This nanobody design run is aimed at a glutaredoxin family protein from Microbacteriaceae.

Target sequence: MTADTGVTVEAPAITVTIFSKNDCTNCTNTEKQLDRRGVPYREINVQEDTAPREEFGGRTPFEHVVETYGRQMPVVVVNDHARIDWWAGARIDKMLDLVKQFDEVGQLIPEDQRVAR

Starting nanobody sequence: QVQLQESGGGLVQAGGSLRLSCAASGRISSILLMGWYRQAPGKERELVATIAIGGSTRYADSVRGRFTIARDNAKNTVYLQMNSLNPEDTAVYYCNAMGFYSGDDGYFDYWGQGTQVTVSS

Nothing here was tested at the bench: the structures, and every effect on binding, are a model's predictions.

### Trial 1: Y101G + G106E

After the Y101G + G106E mutations, both in the binder's CDR3, does predicted binding to the target go down?

Result: No, it is predicted to go up, and this mutant becomes the baseline.

Counting straight along the chain, Y101 and G106 sit on either side of the middle of CDR3, and neither has a steady contact with the target at the start. In the mutant, G101 forms a hydrogen bond from its backbone to the target's K21, while E106 still has no steady partner. Losing an idle tyrosine probably costs little, but the two mutations arrive together, so the gain can't be assigned to either one.

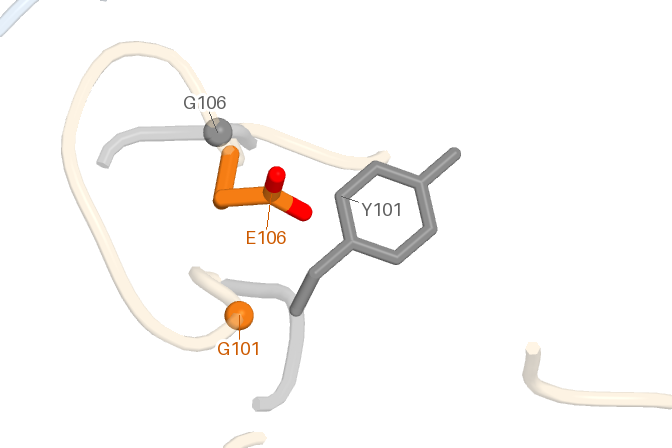
Close-up of Y101G + G106E, with the old side chains in gray and the new ones in orange; no residue of the target, which would be blue, is close enough to be drawn. Throughout, dashed lines are the polar contacts of just the one model drawn; some don't hold up in repeat predictions, and the text doesn't count them.

### Trial 2: R58L + G99M

Is R58L + G99M, one mutation in CDR2 and one in CDR3, likely to be harmful to binding?

Result: Yes, likely very harmful by the model's estimate, so the baseline stays as it was.

In the baseline, the binder's R58 lies against the target's R59, a neighbor of like charge, but it also forms a salt bridge with the target's E67. G99 only grazes the target's F62. For the mutant, the model can't settle on a reliable placement, so there are no new contacts to read. One plausible reason is that leucine has no charge to offer E67, though the bulkier methionine at 99 could be just as responsible.

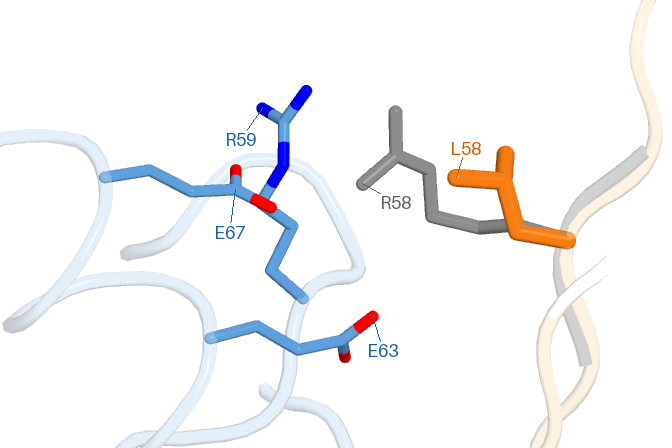
Close-up of R58L, laid onto the earlier design's pose, with the target's R59, E63 and E67.

### Trial 3: F100A

Is the F100A mutant, changed in the middle of CDR3, expected to keep, gain or lose binding to the target?

Result: It is expected to lose a great deal of binding, and the baseline is unchanged.

F100 is a broad aromatic side chain that rests against the target's K21, V46, F62 and M73. A100 reaches only the target's Q47. Some contacts appear elsewhere: the binder's A52 and S56 both meet the target's E63, and M98 reaches V66. They don't make up for the loss in the prediction. The likely reason is size: alanine is too small to cover the greasy surface that phenylalanine covered.

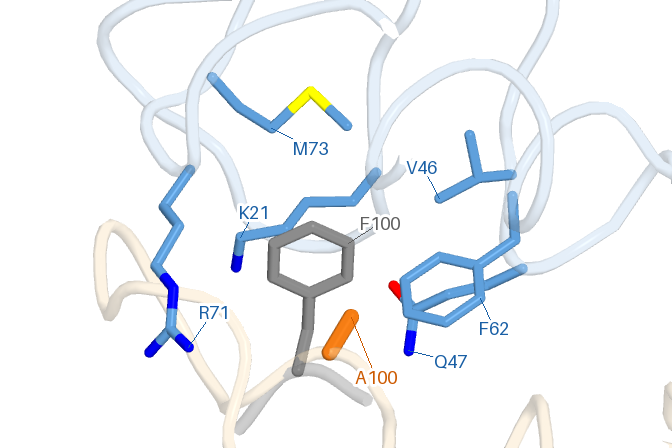
Close-up of F100A with the target's K21, V46, Q47, F62, R71 and M73.

### Trial 4: G99D

Judge the G99D mutant, altered in CDR3 right beside F100: does predicted binding to the target drop?

Result: Yes, it drops sharply in the model, and the baseline holds its place.

G99 has only a slight contact with the target's F62. With aspartate there, the model no longer finds a placement it trusts, so the contacts can't show what goes wrong. A reasonable inference is that a charged side chain is a poor neighbor for an aromatic residue like F62, in a spot where glycine brings no side chain at all.

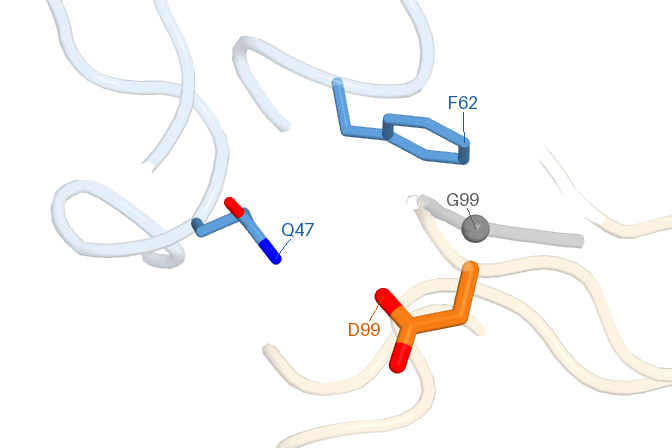
Close-up of G99D with the target's Q47 and F62.

### Trial 5: L32Y + L33I

After the L32Y + L33I mutations, two neighbors in CDR1, does predicted binding to the target go down?

Result: Yes, it is predicted to go down by a wide margin, and the baseline is kept.

In the baseline, L32 nestles against the target's V46, Q47 and F62, while L33 covers F62 and E63. The mutant has no dependable predicted pose. L33I only reshapes a greasy side chain, whereas L32Y adds a ring and a polar hydroxyl, so Y32 looks like the more disruptive change. That is a suspicion, because the pair was modelled together.

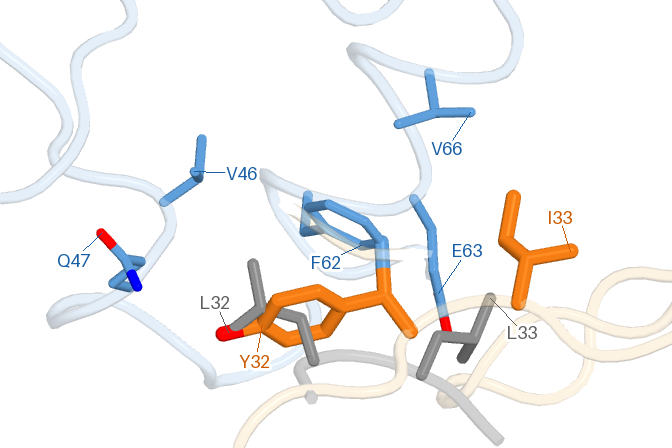
Close-up of L32Y + L33I with the target's V46, Q47, F62, E63 and V66.

### Trial 6: G101K

Is G101K, a second change at this CDR3 position, likely to be harmful to binding?

Result: No, it is likely beneficial according to the model, and the mutant becomes the new baseline.

K101 touches nothing steadily on the target, and the backbone hydrogen bond from G101 to the target's K21 is gone. Nearby, though, the binder's D104 now makes a backbone hydrogen bond to K21, D105 lies against K21, and M98 reaches V66. The lysine may help indirectly, since any side chain makes the loop less flexible than glycine does, but the contacts don't prove it.

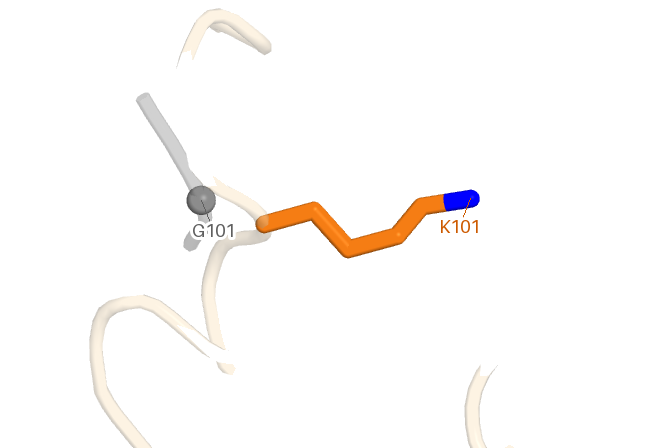
Close-up of G101K, where no target residue is close enough to be drawn.

### Trial 7: R58L + D105V

Is the R58L + D105V mutant, changed in CDR2 and CDR3, expected to keep, gain or lose binding to the target?

Result: It is expected to lose much of its binding, so the baseline stands.

R58 again has its salt bridge with the target's E67. D105 has one with the target's K21, touches C24, and shares a backbone-to-backbone hydrogen bond with M73. The mutant gives no trustworthy pose. Both replacements swap a charged side chain for a greasy one, so neither salt bridge could form, which probably matters. How the damage divides between them is unknown.

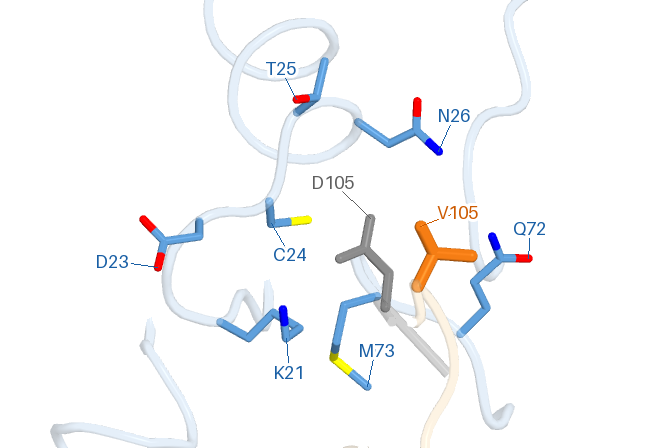
Close-up of D105V, laid onto the earlier design's pose, with the target's K21, D23, C24, T25, N26, Q72 and M73.

### Trial 8: F100W + D105N

Judge the F100W + D105N mutant, with both changes in CDR3: does predicted binding to the target drop?

Result: Yes, the model has it dropping steeply, and the baseline is retained.

W100 keeps the contacts with the target's K21, V46, F62 and M73 and loses only Q47. N105 keeps a hydrogen bond to K21 but gives up the salt bridge, the contact with C24 and the backbone link to M73. The binder's D109 gains a salt bridge with the target's R71, while L32, M98 and E106 each lose a contact. Asparagine's missing charge is a likely part of the problem, though tryptophan's extra bulk can't be cleared.

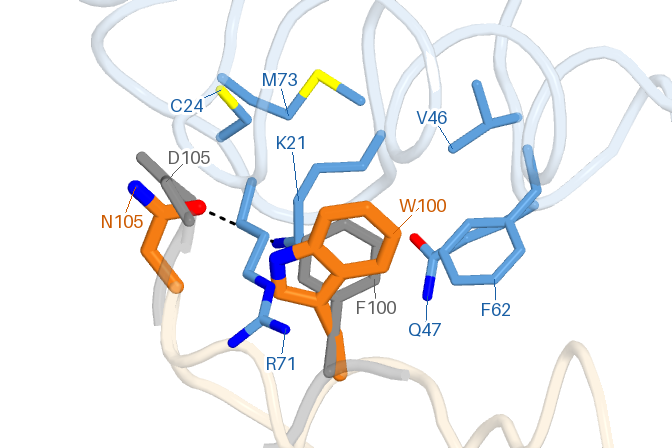
Close-up of F100W + D105N with the target's K21, C24, V46, Q47, F62, R71 and M73.

### Trial 9: R58Y + Y107F

After the R58Y + Y107F mutations, in CDR2 and late CDR3, does predicted binding to the target go down?

Result: Yes, a large fall is predicted, and the baseline remains.

Y107 lies over the target's F62, V66 and R71, and its backbone hydrogen-bonds with R71. R58 has its contact with R59 and its salt bridge with E67. The model finds no convincing pose for the double mutant. Y107F removes only a hydroxyl, while R58Y removes a full charge, so the second looks like the heavier loss. This trial alone can't confirm that.

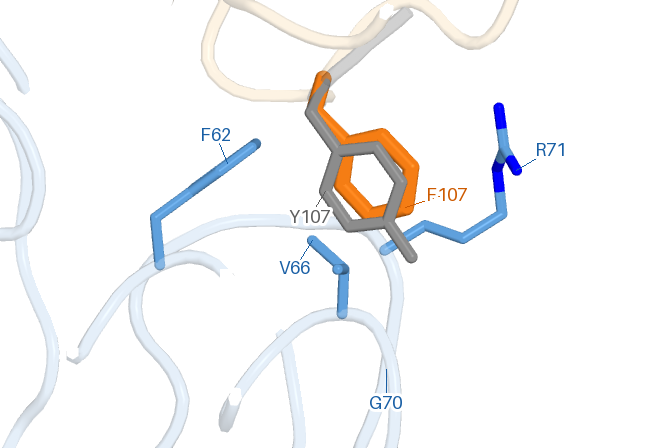
Close-up of Y107F with the target's F62, V66, G70 and R71.

### Trial 10: G54I + M98I

Is G54I + M98I, one mutation in CDR2 and one at the start of CDR3, likely to be harmful to binding?

Result: No, it is likely neutral in the model's view, and the baseline is left in place.

G54 has little more than a brush with the target's T50, and I54 rests on it properly. I98 covers the target's F62 and V66 just as M98 did. Meanwhile the binder's S56 loses its contact with P52. The swap at 98 trades one greasy side chain for another, so similar behavior there is no surprise. The new contact at T50 seems to buy nothing overall.

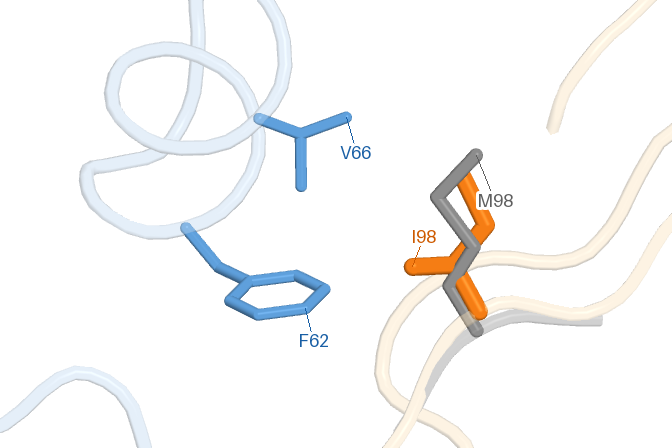
Close-up of M98I with the target's F62 and V66.

### Trial 11: Y107K

Is the Y107K mutant, changed late in CDR3, expected to keep, gain or lose binding to the target?

Result: It is expected to lose binding heavily, and the baseline doesn't change.

K107 still touches the target's F62 and R71, keeps its backbone hydrogen bonds with R71, and adds a side-chain hydrogen bond to the backbone of G70. It trades V66 for V65, and the binder's D105 no longer lies against K21 and C24. The probable reason is the loss of the aromatic ring, since a flexible, charged lysine is a weak substitute next to F62.

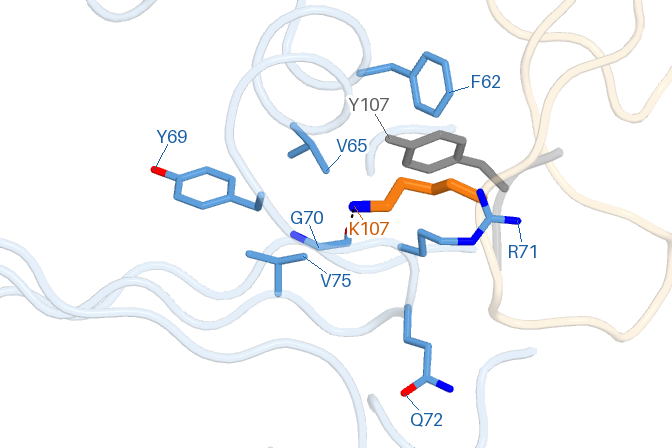
Close-up of Y107K with the target's F62, V65, Y69, G70, R71, Q72 and V75.

### Trial 12: M98I + E106Y

Judge the M98I + E106Y mutant, with both changes in CDR3: does predicted binding to the target drop?

Result: No, it holds about steady in the prediction, and the baseline carries on.

I98 keeps the contacts with the target's F62 and V66. In this baseline, E106 has a salt bridge with the target's R71. Y106 gives that up but still lies against R71, and it adds contact and a hydrogen bond with Q72. The binder's D104 loses its backbone hydrogen bond to K21. Tyrosine can be both greasy and polar, which may be how it offsets the lost charge.

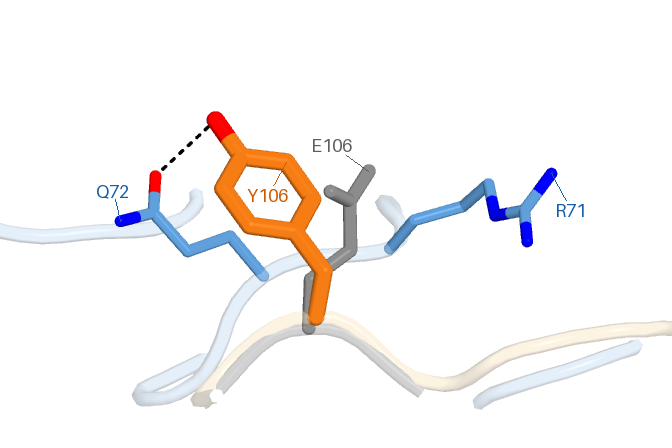
Close-up of E106Y with the target's R71 and Q72.

### Trial 13: R58Y

After the R58Y mutation in CDR2, this time on its own, does predicted binding to the target go down?

Result: Yes, it is predicted to go down by a lot, and the baseline is unmoved.

Y58 still lies against the target's R59 but has no salt bridge with E67. Elsewhere, the binder's T50 gains a hydrogen bond to E63 and D109 gains a salt bridge with R71, while S30 loses its hydrogen bond to Q47 and L32 its contact with V46. The missing positive charge is the likely reason. R58Y by itself is enough for a large predicted loss, so the part played by Y107F in the earlier pair stays open.

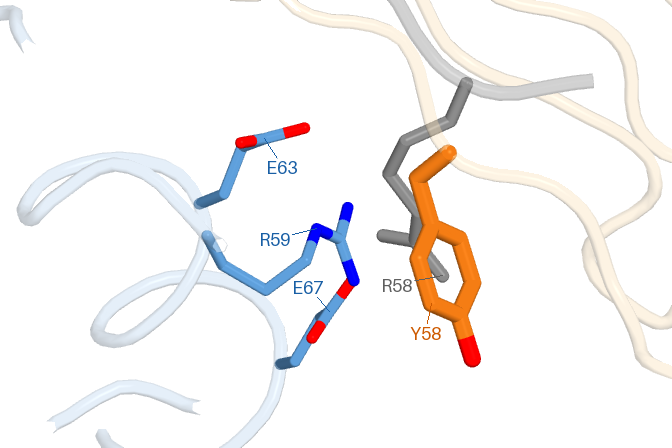
Close-up of R58Y with the target's R59, E63 and E67.

### Trial 14: E106Q

Is E106Q, a change late in CDR3, likely to be harmful to binding?

Result: No, it is likely neutral as modelled, so the baseline is kept.

Q106 is nearly the same size as E106 but uncharged. It still lies against the target's R71, without the salt bridge, and the binder's D104 loses its backbone hydrogen bond to K21. The prediction barely registers either loss. The inference is that the charge at 106 is worth little here, perhaps because keeping the contact with R71 is enough.

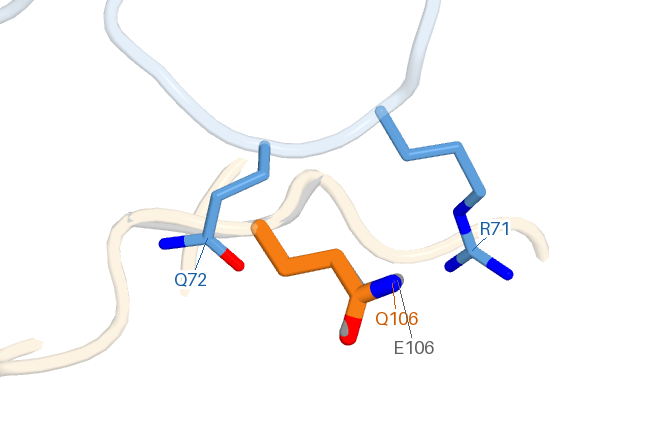
Close-up of E106Q with the target's R71 and Q72.

### Trial 15: Y107D

Is the Y107D mutant, changed late in CDR3, expected to keep, gain or lose binding to the target?

Result: It is expected to lose a large share of its binding, and the baseline survives.

D107 forms a salt bridge with the target's R71, which looks attractive on paper. But it leaves F62 and V66 uncovered, and the backbone hydrogen bonds with R71 vanish. The binder's D109 also picks up a salt bridge with R71, while D105 loses its contact with K21 and C24. Lysine and aspartate carry opposite charges and both do badly here, so the shared loss, the aromatic ring, is the likelier reason.

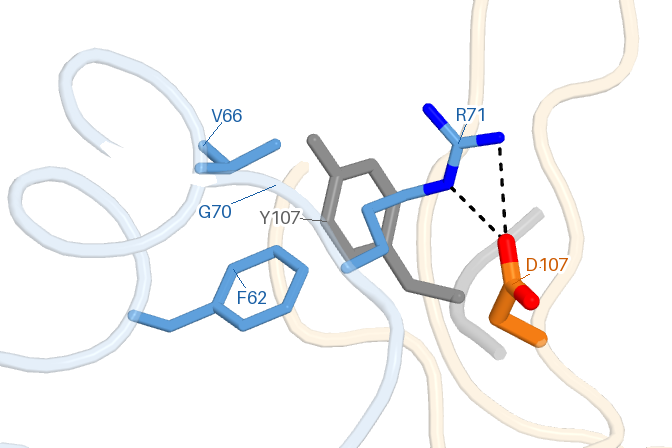
Close-up of Y107D with the target's F62, V66, G70 and R71.

### Trial 16: L33I + M98I

Judge the L33I + M98I mutant, changed in CDR1 and CDR3: does predicted binding to the target drop?

Result: No, it climbs in the model, and this mutant is the new baseline.

I33 covers the target's F62 and E63, as L33 did, and I98 covers F62 and V66, as M98 did. The contacts are the same, so they don't explain the gain. Isoleucine is a stiffer side chain than methionine, and its shape may simply fit better, but that is a guess. The result also shows that I33 can be tolerated, which adds to the suspicion about Y32 in the earlier CDR1 pair.

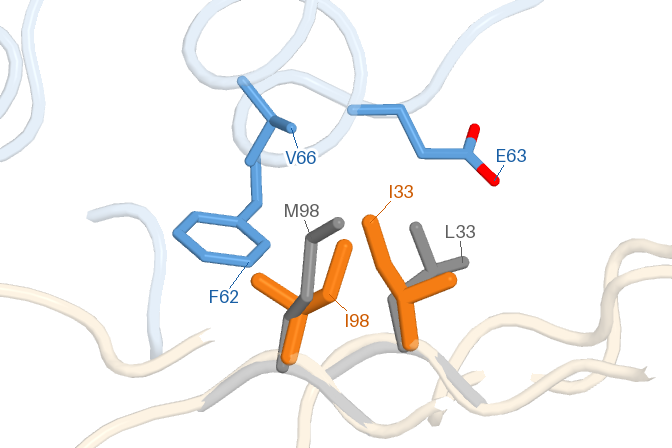
Close-up of L33I + M98I with the target's F62, E63 and V66.

### Trial 17: I33V + I53P

After the I33V + I53P mutations, in CDR1 and CDR2, does predicted binding to the target go down?

Result: Yes, it is predicted to go down, though less drastically than in the worst cases, and the baseline stays.

V33 keeps the contacts with the target's F62 and E63. I53 rests on the target's T50, and P53 has no steady contact at all. The lost contact makes I53P the likelier cause, but valine is also slightly smaller than isoleucine and may contribute.

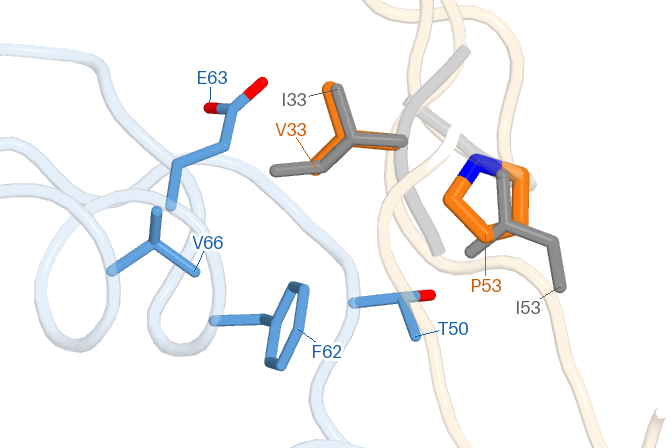
Close-up of I33V + I53P with the target's T50, F62, E63 and V66.

### The final design

The best design overall is the L33I + M98I mutant from trial 16. Compared with the start it carries L33I, M98I, Y101K and G106E, and its predicted binding is far better.

Final nanobody sequence: QVQLQESGGGLVQAGGSLRLSCAASGRISSILIMGWYRQAPGKERELVATIAIGGSTRYADSVRGRFTIARDNAKNTVYLQMNSLNPEDTAVYYCNAIGFKSGDDEYFDYWGQGTQVTVSS

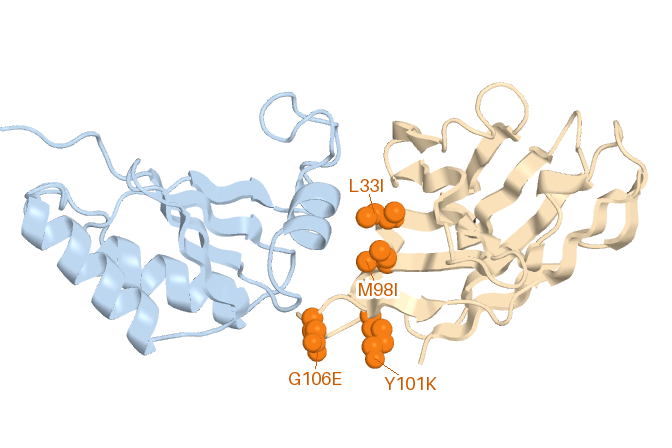
The whole final complex, with the target in pale blue, the binder in pale orange, and the side chains that differ from the start as orange spheres.

### What this target wants from a binder

The predictions favor a greasy, aromatic center built around the target's F62. F100 and Y107 carry much of it. Position 100 needs a large aromatic: alanine fails alone, while tryptophan was only tried beside D105N. Position 107 also wants its ring, since neither lysine nor aspartate can replace it; phenylalanine remains unresolved. Around them, 33 and 98 suit medium-sized greasy side chains, with isoleucine at both favored as a pair. Leucine is the safe choice at 32, and tyrosine there is suspect.

Charge matters at chosen points. D105 pairs with the target's K21, and both replacements fared badly, though always alongside another mutation. R58 is best kept: tyrosine alone is costly, and leucine failed in both pairs. Its salt bridge with E67 doesn't appear in the final model, however, so that explanation is incomplete. At 106 the charge looks optional, as glutamine does about as well as glutamate.

Position 99 should stay glycine: aspartate fails alone, and methionine failed in a pair. Lysine at 101 helps without touching the target. At 53, isoleucine is a better bet than proline. Above all, the predictions advise against giving up the aromatic cover on F62 for a new charge or hydrogen bond nearby.